The target is a bacterial KTSC domain-containing protein, and the sequence used here may be just one domain of it. The binder is a 63-residue minibinder.

Target sequence: MKAATAKMRRVEWNCNRYLRVERTVMKFQDTYFSREDRYSIGVESTSGRYYASIPVSNGILDYEEYYELTPDQYHQFLNDRGAAIDFVEACRRHEHDDLLLQQPGSNRGTSA

Starting binder sequence: SEIVTLRVHWDGRNYSLIFTRGKIVEIQDRNGKDLYLAPAPDLPDEEVDDYLLYLFYLIVIAQ

The site centers on an exposed target strand running through R20 to F28, which pairs with the binder's first strand through backbone hydrogen bonds. It also includes target W13 and L19, a patch around L61 and Y63, and a loop from Q102 to N107.

All structures and binding effects described here are computational predictions, not measurements. Each candidate makes substitutions in the best binder so far, called the parent sequence, and is compared with it.

## Candidate 1: Q28H

Is it true that Q28H would leave binding to the target unaffected?

Prediction: Yes, essentially unaffected. Binder Q28, on the third strand, only grazes target P104 and G105. Histidine rests against G105, but this added contact seems to count for little. The parent sequence stays.

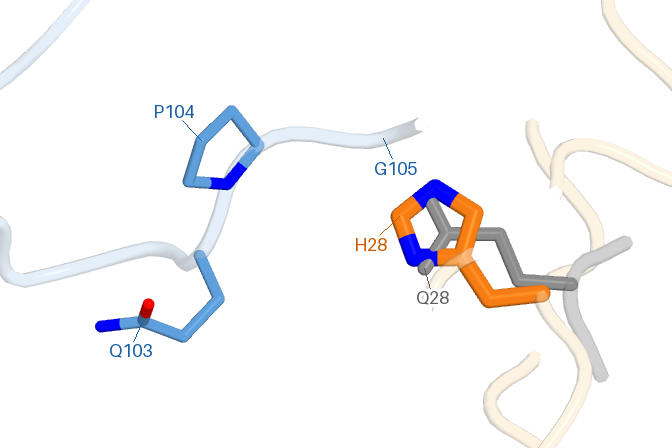
Q28H beside target Q103, P104 and G105, with the old side chain gray, the new one orange and target residues blue, as in all close-ups. These views use one predicted model apiece and draw its polar contacts as dashes; some don't hold up in repeat predictions, and the text doesn't count them.

## Candidate 2: S1K

How would the S1K variant bind compared with the parent sequence?

Prediction: More weakly. Serine and lysine both make the backbone hydrogen bond to target F28 at the start of the paired strand, so the contacts do not explain the loss. A long, charged side chain may fit poorly here. S1 is retained.

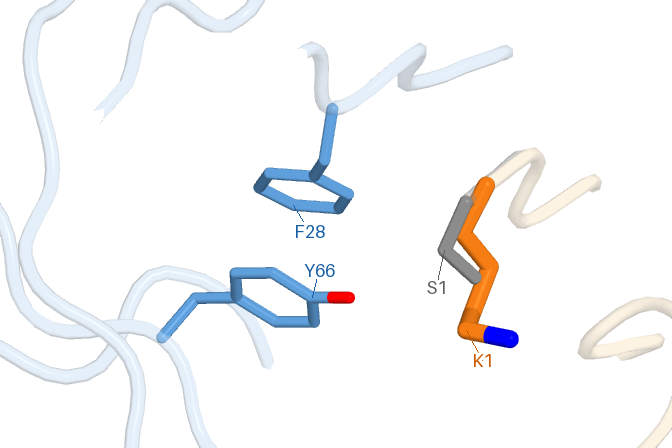
S1K with target F28 and Y66.

## Candidate 3: L53W

What verdict would you give L53W for binding the target?

Prediction: Neutral; binding is flat. From the binder's helix, L53 brushes target W13 and V21. Tryptophan lies against target T5 and V21, and binder D50 also reaches target T5. The bulk seems tolerated without being useful, and L53 stays.

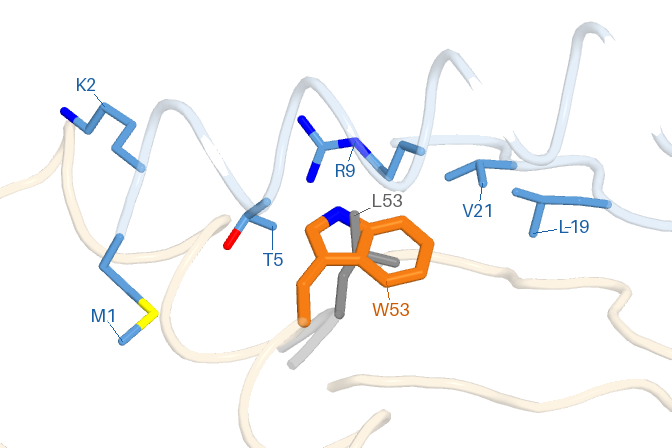
L53W with target residues including T5, L19 and V21.

## Candidate 4: V4Y+T5R

If V4Y+T5R were introduced, would binding be expected to drop?

Prediction: Yes, it would drop. Both positions lie in the paired strand. Tyrosine keeps valine's contact with target V25, and arginine keeps threonine's backbone bond to target T24. The contacts offer no explanation, though losing two beta-branched residues, which favor strand geometry, could matter. The pair is discarded.

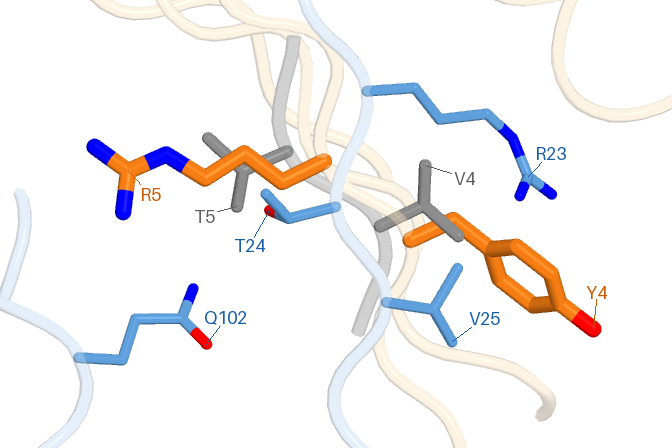
V4Y+T5R with target R23, T24, V25 and Q102.

## Candidate 5: R7K+Q28R

Would R7K+Q28R be preferred over the parent sequence for engaging the target?

Prediction: Yes, it binds better. Lysine at binder position 7 preserves the backbone bond to target E22. Where Q28 only skimmed the target loop, arginine donates a hydrogen bond to the Q103 backbone and lies against G105. Meanwhile binder D34 loses some bonding to target S106 and N107, and binder L37 leaves N107.

Arginine's reach and hydrogen-bond donors suit a loop with exposed backbone carbonyls, although its effect cannot be separated from that of R7K. Both substitutions enter the parent sequence.

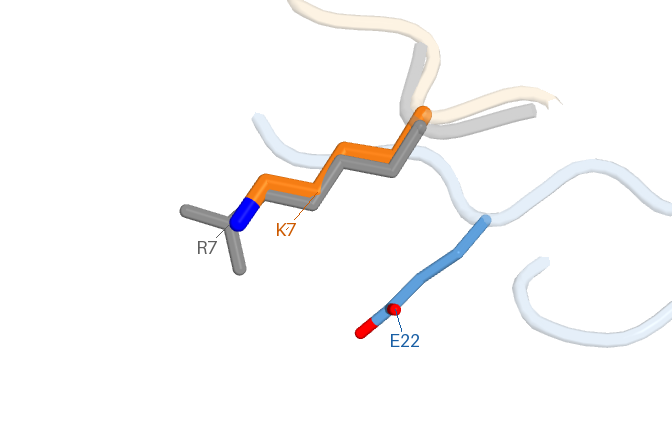
R7K with target E22.

## Candidate 6: S1T

Is the predicted effect of S1T on affinity enhancing, neutral or detrimental?

Prediction: Neutral. Threonine keeps serine's backbone bond to target F28. Taken with S1K, this suggests that the position accepts a small hydroxyl side chain more readily than a long, charged one. The parent sequence is unchanged.

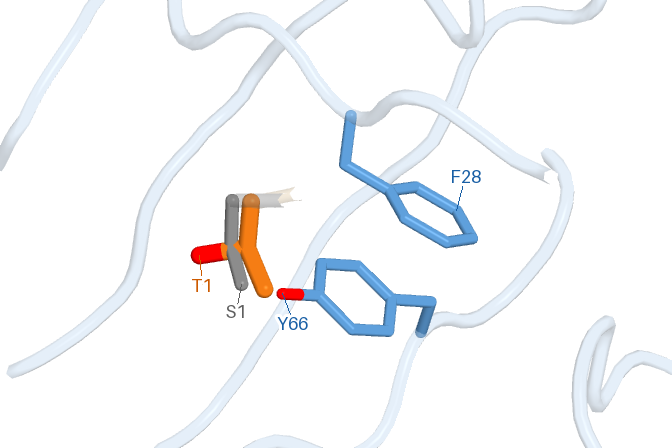
S1T with target F28 and Y66.

## Candidate 7: L37V

Would L37V leave binding about where it is?

Prediction: Yes, it is essentially unchanged. Binder L37, on the fourth strand, touches target L61, while the shorter valine has no lasting target contact. This nonpolar contact appears dispensable, perhaps because other binder residues also cover L61. With nothing gained, L37 stays.

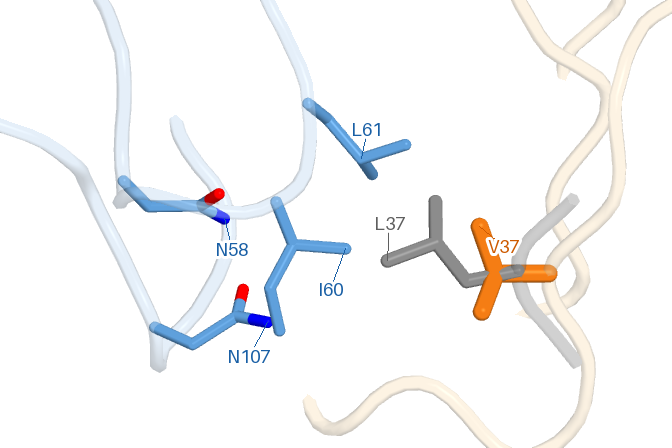
L37V with target N58, I60, L61 and N107.

## Candidate 8: V4T+H9E

How would V4T+H9E compare with the parent sequence in binding?

Prediction: It binds about as well. Threonine, similar in shape to valine, still meets target V25. Glutamate at binder position 9 keeps the backbone bond and packing with target R20, but loses histidine's additional hydrogen bond to it. Each substitution could be harmless, or their effects could cancel. The pair is not adopted.

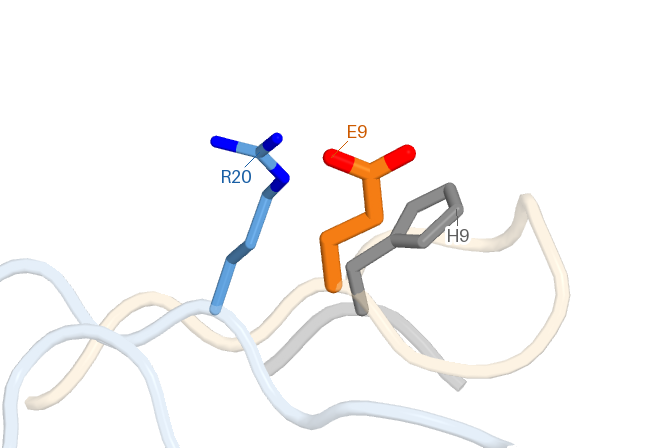
H9E with target R20.

## Candidate 9: G32Q

What is the verdict on G32Q for binding?

Prediction: Neutral; binding holds level. Binder G32 sits in a loop and hydrogen-bonds to target S106. Glutamine keeps the backbone-to-backbone link, gives up the other bond to S106 and leans on target Q103. The exchange looks even, so G32 remains.

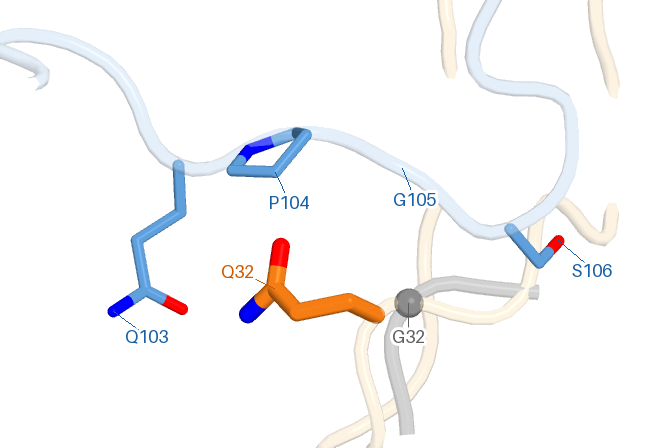
G32Q with target Q103, P104, G105 and S106.

## Candidate 10: I3V+D49E

Suppose I3V+D49E were introduced. Is binding predicted to drop?

Prediction: Yes, sharply. Like isoleucine, valine at binder position 3 bonds to the target M26 backbone and touches F28, but it no longer reaches Q102. In the helix, D49 packs and forms a salt bridge with target R23, whereas the longer glutamate hardly meets it. Binder R28 also loses its contact with target G105, and binder D34 a hydrogen bond to target N107.

Even conservative substitutions can spoil a fit that depends on side-chain length. Either or both could be responsible here, and neither is kept.

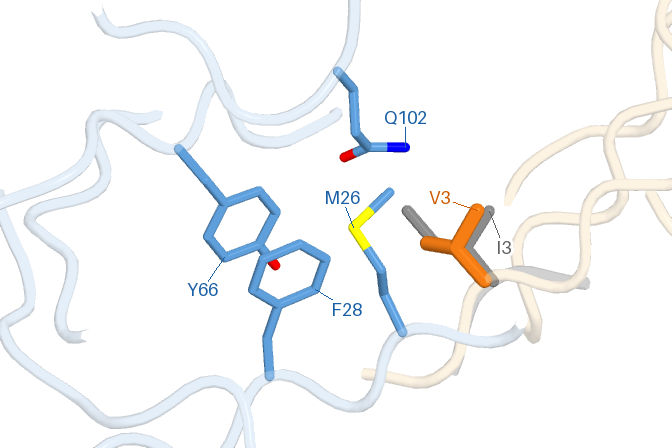
I3V with target M26, F28, Y66 and Q102.

## Candidate 11: I3L

Would I3L be preferred to the parent sequence for binding?

Prediction: No, the parent sequence binds better. Leucine retains isoleucine's contacts with target M26, F28 and Q102. Binder S1 even gains a hydrogen bond to target Y66, and binder D34 one to target S106. The contacts therefore do not account for the loss, which may reflect isoleucine's particular shape and preference for strands. I3 stays.

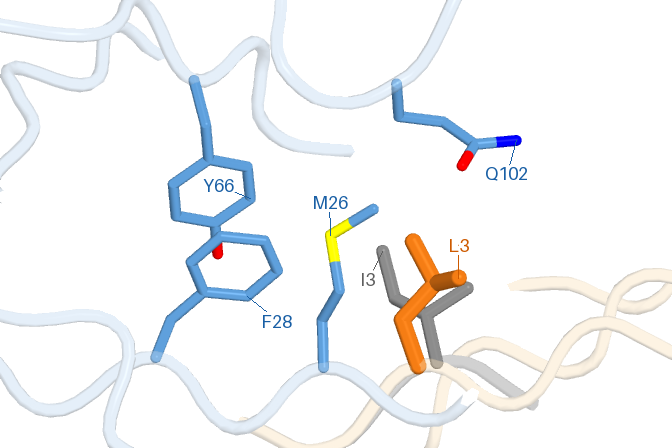
I3L with target M26, F28, Y66 and Q102.

## Candidate 12: K7R+R28W

How would you classify the predicted effect of K7R+R28W on affinity?

Prediction: Strongly detrimental. Binder position 7 returns to arginine and keeps its backbone bond to target E22. Tryptophan at position 28 spreads over target Q103, P104 and G105, but the hydrogen bond to the Q103 backbone disappears. Added contacts from binder K23 to target Y63 and from binder D34 to target N107 do not compensate.

The loop may favor a flexible donor over a bulky ring, though the change at position 7 could contribute too. K7 and R28 remain.

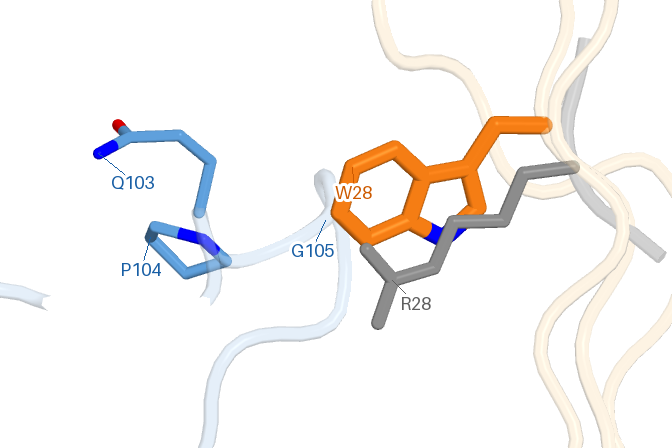
R28W with target Q103, P104 and G105.

## Candidate 13: H9E+R30E

Is it true that H9E+R30E would leave binding unaffected?

Prediction: No, binding would rise. E9 keeps the backbone bond to target R20 but lacks histidine's packing and additional hydrogen bond. Binder position 30, in a loop, makes no persistent target contact as either residue. Elsewhere, binder K23 meets target Y63 and binder D34 gains a bond to target S106.

Both substitutions make the binder more negative, which may suit a site rich in arginines. H9E gave no gain alongside V4T, however, and neither substitution is tested alone. Both join the parent sequence.

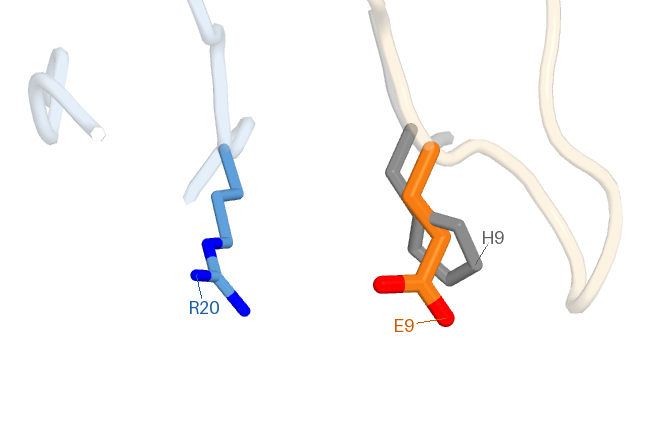
H9E with target R20.

## Candidate 14: E9D

How would the E9D variant bind relative to the parent sequence?

Prediction: About as tightly. Aspartate preserves the negative charge and the backbone bond to target R20. Neither acid forms a salt bridge here, which may be why length matters little. E9 is retained.

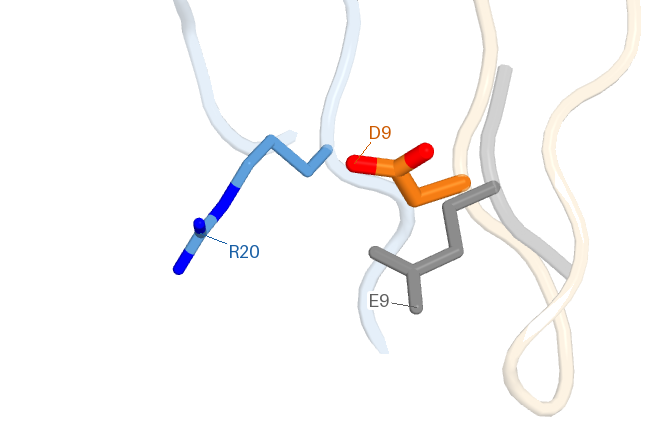
E9D with target R20.

## Candidate 15: E2V+L6R

What verdict would E2V+L6R earn for binding?

Prediction: Very unfavorable; binding falls steeply. Binder E2 only skirts target V25, M26 and K27, while valine settles against K27. Binder L6 nestles against target V21 and the long side chain of R23. Arginine loses V21 and, though still touching R23, brings like charges together. Binder Y57 also loses target W13.

Repulsion and lost nonpolar packing are plausible causes, but E2V may share the blame. The parent sequence stands.

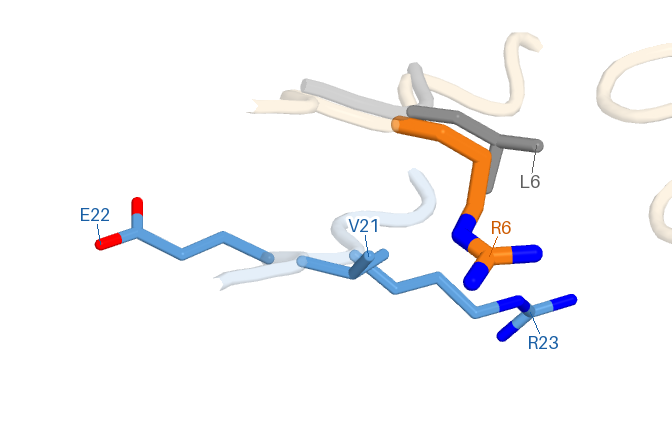
L6R with target V21, E22 and R23.

## Candidate 16: I24K

With I24K in place, is binding expected to drop?

Prediction: No, it is expected to rise. On the binder's third strand, both isoleucine and lysine contact target L61 and Y63. Lysine's hydrocarbon stem can provide that packing while its charged tip stays solvated. Binder L53 also gains contact with target V11, though the contacts give no clear cause for the improvement. I24K is carried forward.

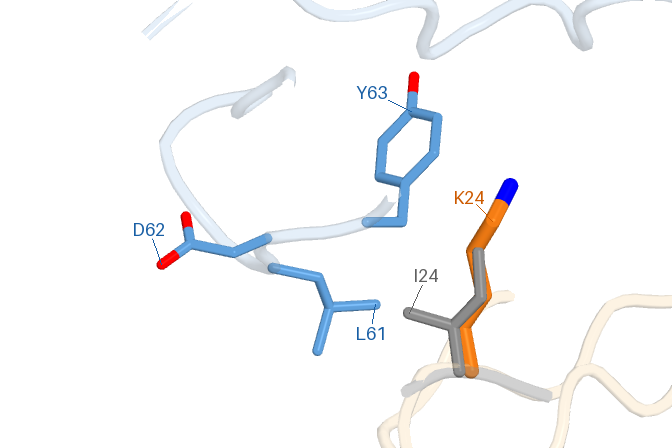
I24K with target L61, D62 and Y63.

## Candidate 17: V4L+T5Y

Would V4L+T5Y engage the target better than the parent sequence?

Prediction: No, the parent sequence binds better. Leucine at binder position 4 trades target V25 for R23. Tyrosine at position 5 keeps the backbone bond to target T24, adds packing with T24 and M26, and hydrogen-bonds to Q102. Binder E2 also meets target K27.

Despite these additions, the result echoes V4Y+T5R, again hinting that this stretch prefers compact, beta-branched residues. V4 and T5 stay.

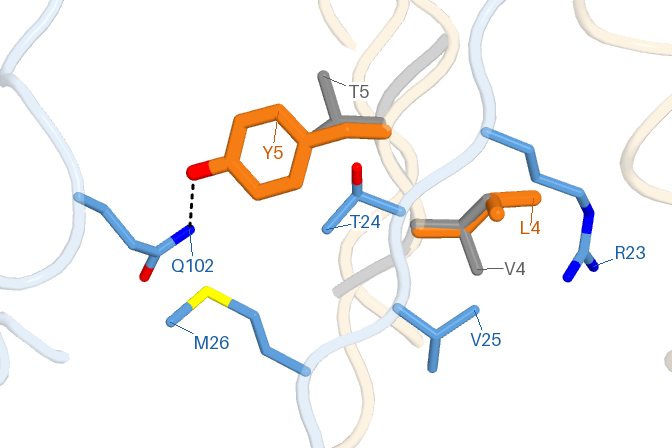
V4L+T5Y with target R23, T24, V25, M26 and Q102.

## Candidate 18: I3R+L6F

Would I3R+L6F be enhancing, neutral or detrimental for predicted affinity?

Prediction: Strongly detrimental. Arginine keeps the contacts of binder I3, adding packing with target M26 and a hydrogen bond to target Q102. Phenylalanine touches target V21 and R23, as L6 does. Binder V4 shifts from target V25 to R23, and binder I18 meets Q102.

A charge beside nonpolar M26 and F28 may be costly, or the larger side chains may crowd the paired strands. Their effects are not separated, and neither is adopted.

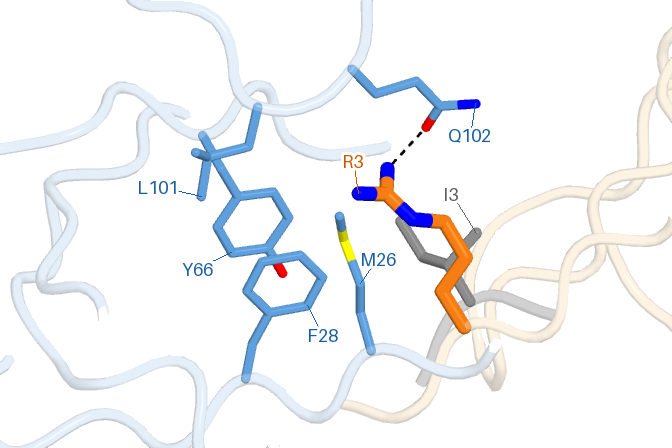
I3R with target M26, F28, Y66, L101 and Q102.

## Candidate 19: E9K+I18N

Is it true that E9K+I18N would have no effect on binding?

Prediction: No, binding would fall sharply. K9 keeps the backbone bond to target R20 but reverses the charge beside it. Binder position 18, on the second strand, only brushes target Q102 as either residue. Binder R28 gains contact and a hydrogen bond with target P104, while binder V4, K24 and L53 lose target V25, L61 and V11, respectively.

Charge repulsion could be involved, as could a binder sheet loosened by asparagine. The pair is discarded.

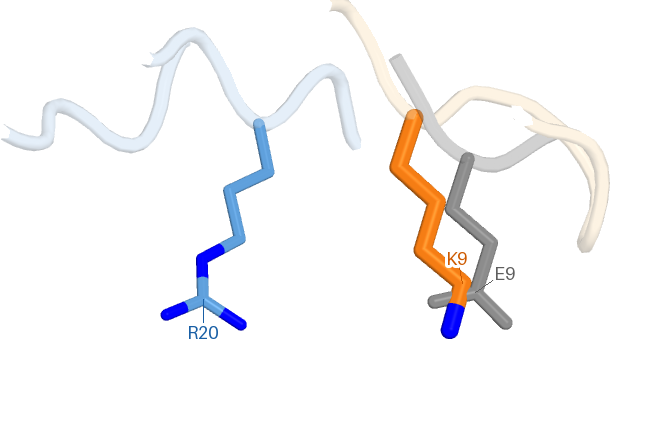
E9K with target R20.

## The resulting design

The best design overall is candidate 16, carrying R7K+H9E+I24K+Q28R+R30E. It is predicted to bind far better than the starting binder, and its interface is modelled with confidence.

Final binder sequence: SEIVTLKVEWDGRNYSLIFTRGKKVEIRDENGKDLYLAPAPDLPDEEVDDYLLYLFYLIVIAQ

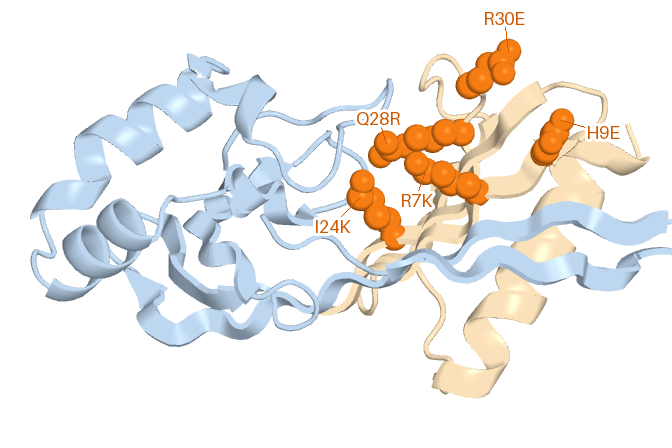
The final complex, with the target pale blue, the binder pale orange and side chains that differ from the start as orange spheres.

## What this target wants from a binder

The predictions favor a strand whose positions 1, 3, 5, 7 and 9 make backbone bonds to target F28, M26, T24, E22 and R20. Along it they favor a small hydroxyl residue at 1, isoleucine at 3, compact beta-branched residues at 4 and 5, leucine at 6 and an acid at 9. Binder V8, W10 and the nonpolar helix face cover target V11, W13, L19 and V21, while binder D49 forms salt bridges with target R9 and R23.

Beyond the strand, they favor lysine at binder position 24, against target L61 and Y63. Binder R28, G32 and D34 supply hydrogen bonds to the target loop from Q103 to N107. K7, R28, E9 and E30 all arrive in pairs, so their individual value is uncertain.

The predictions argue against lysine at binder position 1 and leucine at 3. Less certainly, because the evidence comes from paired substitutions, they disfavor positive charge at 6 or 9, larger residues at 3 through 6, tryptophan at 28 and a longer acid at 49. Extra contacts alone are a poor guide to predicted binding at this site.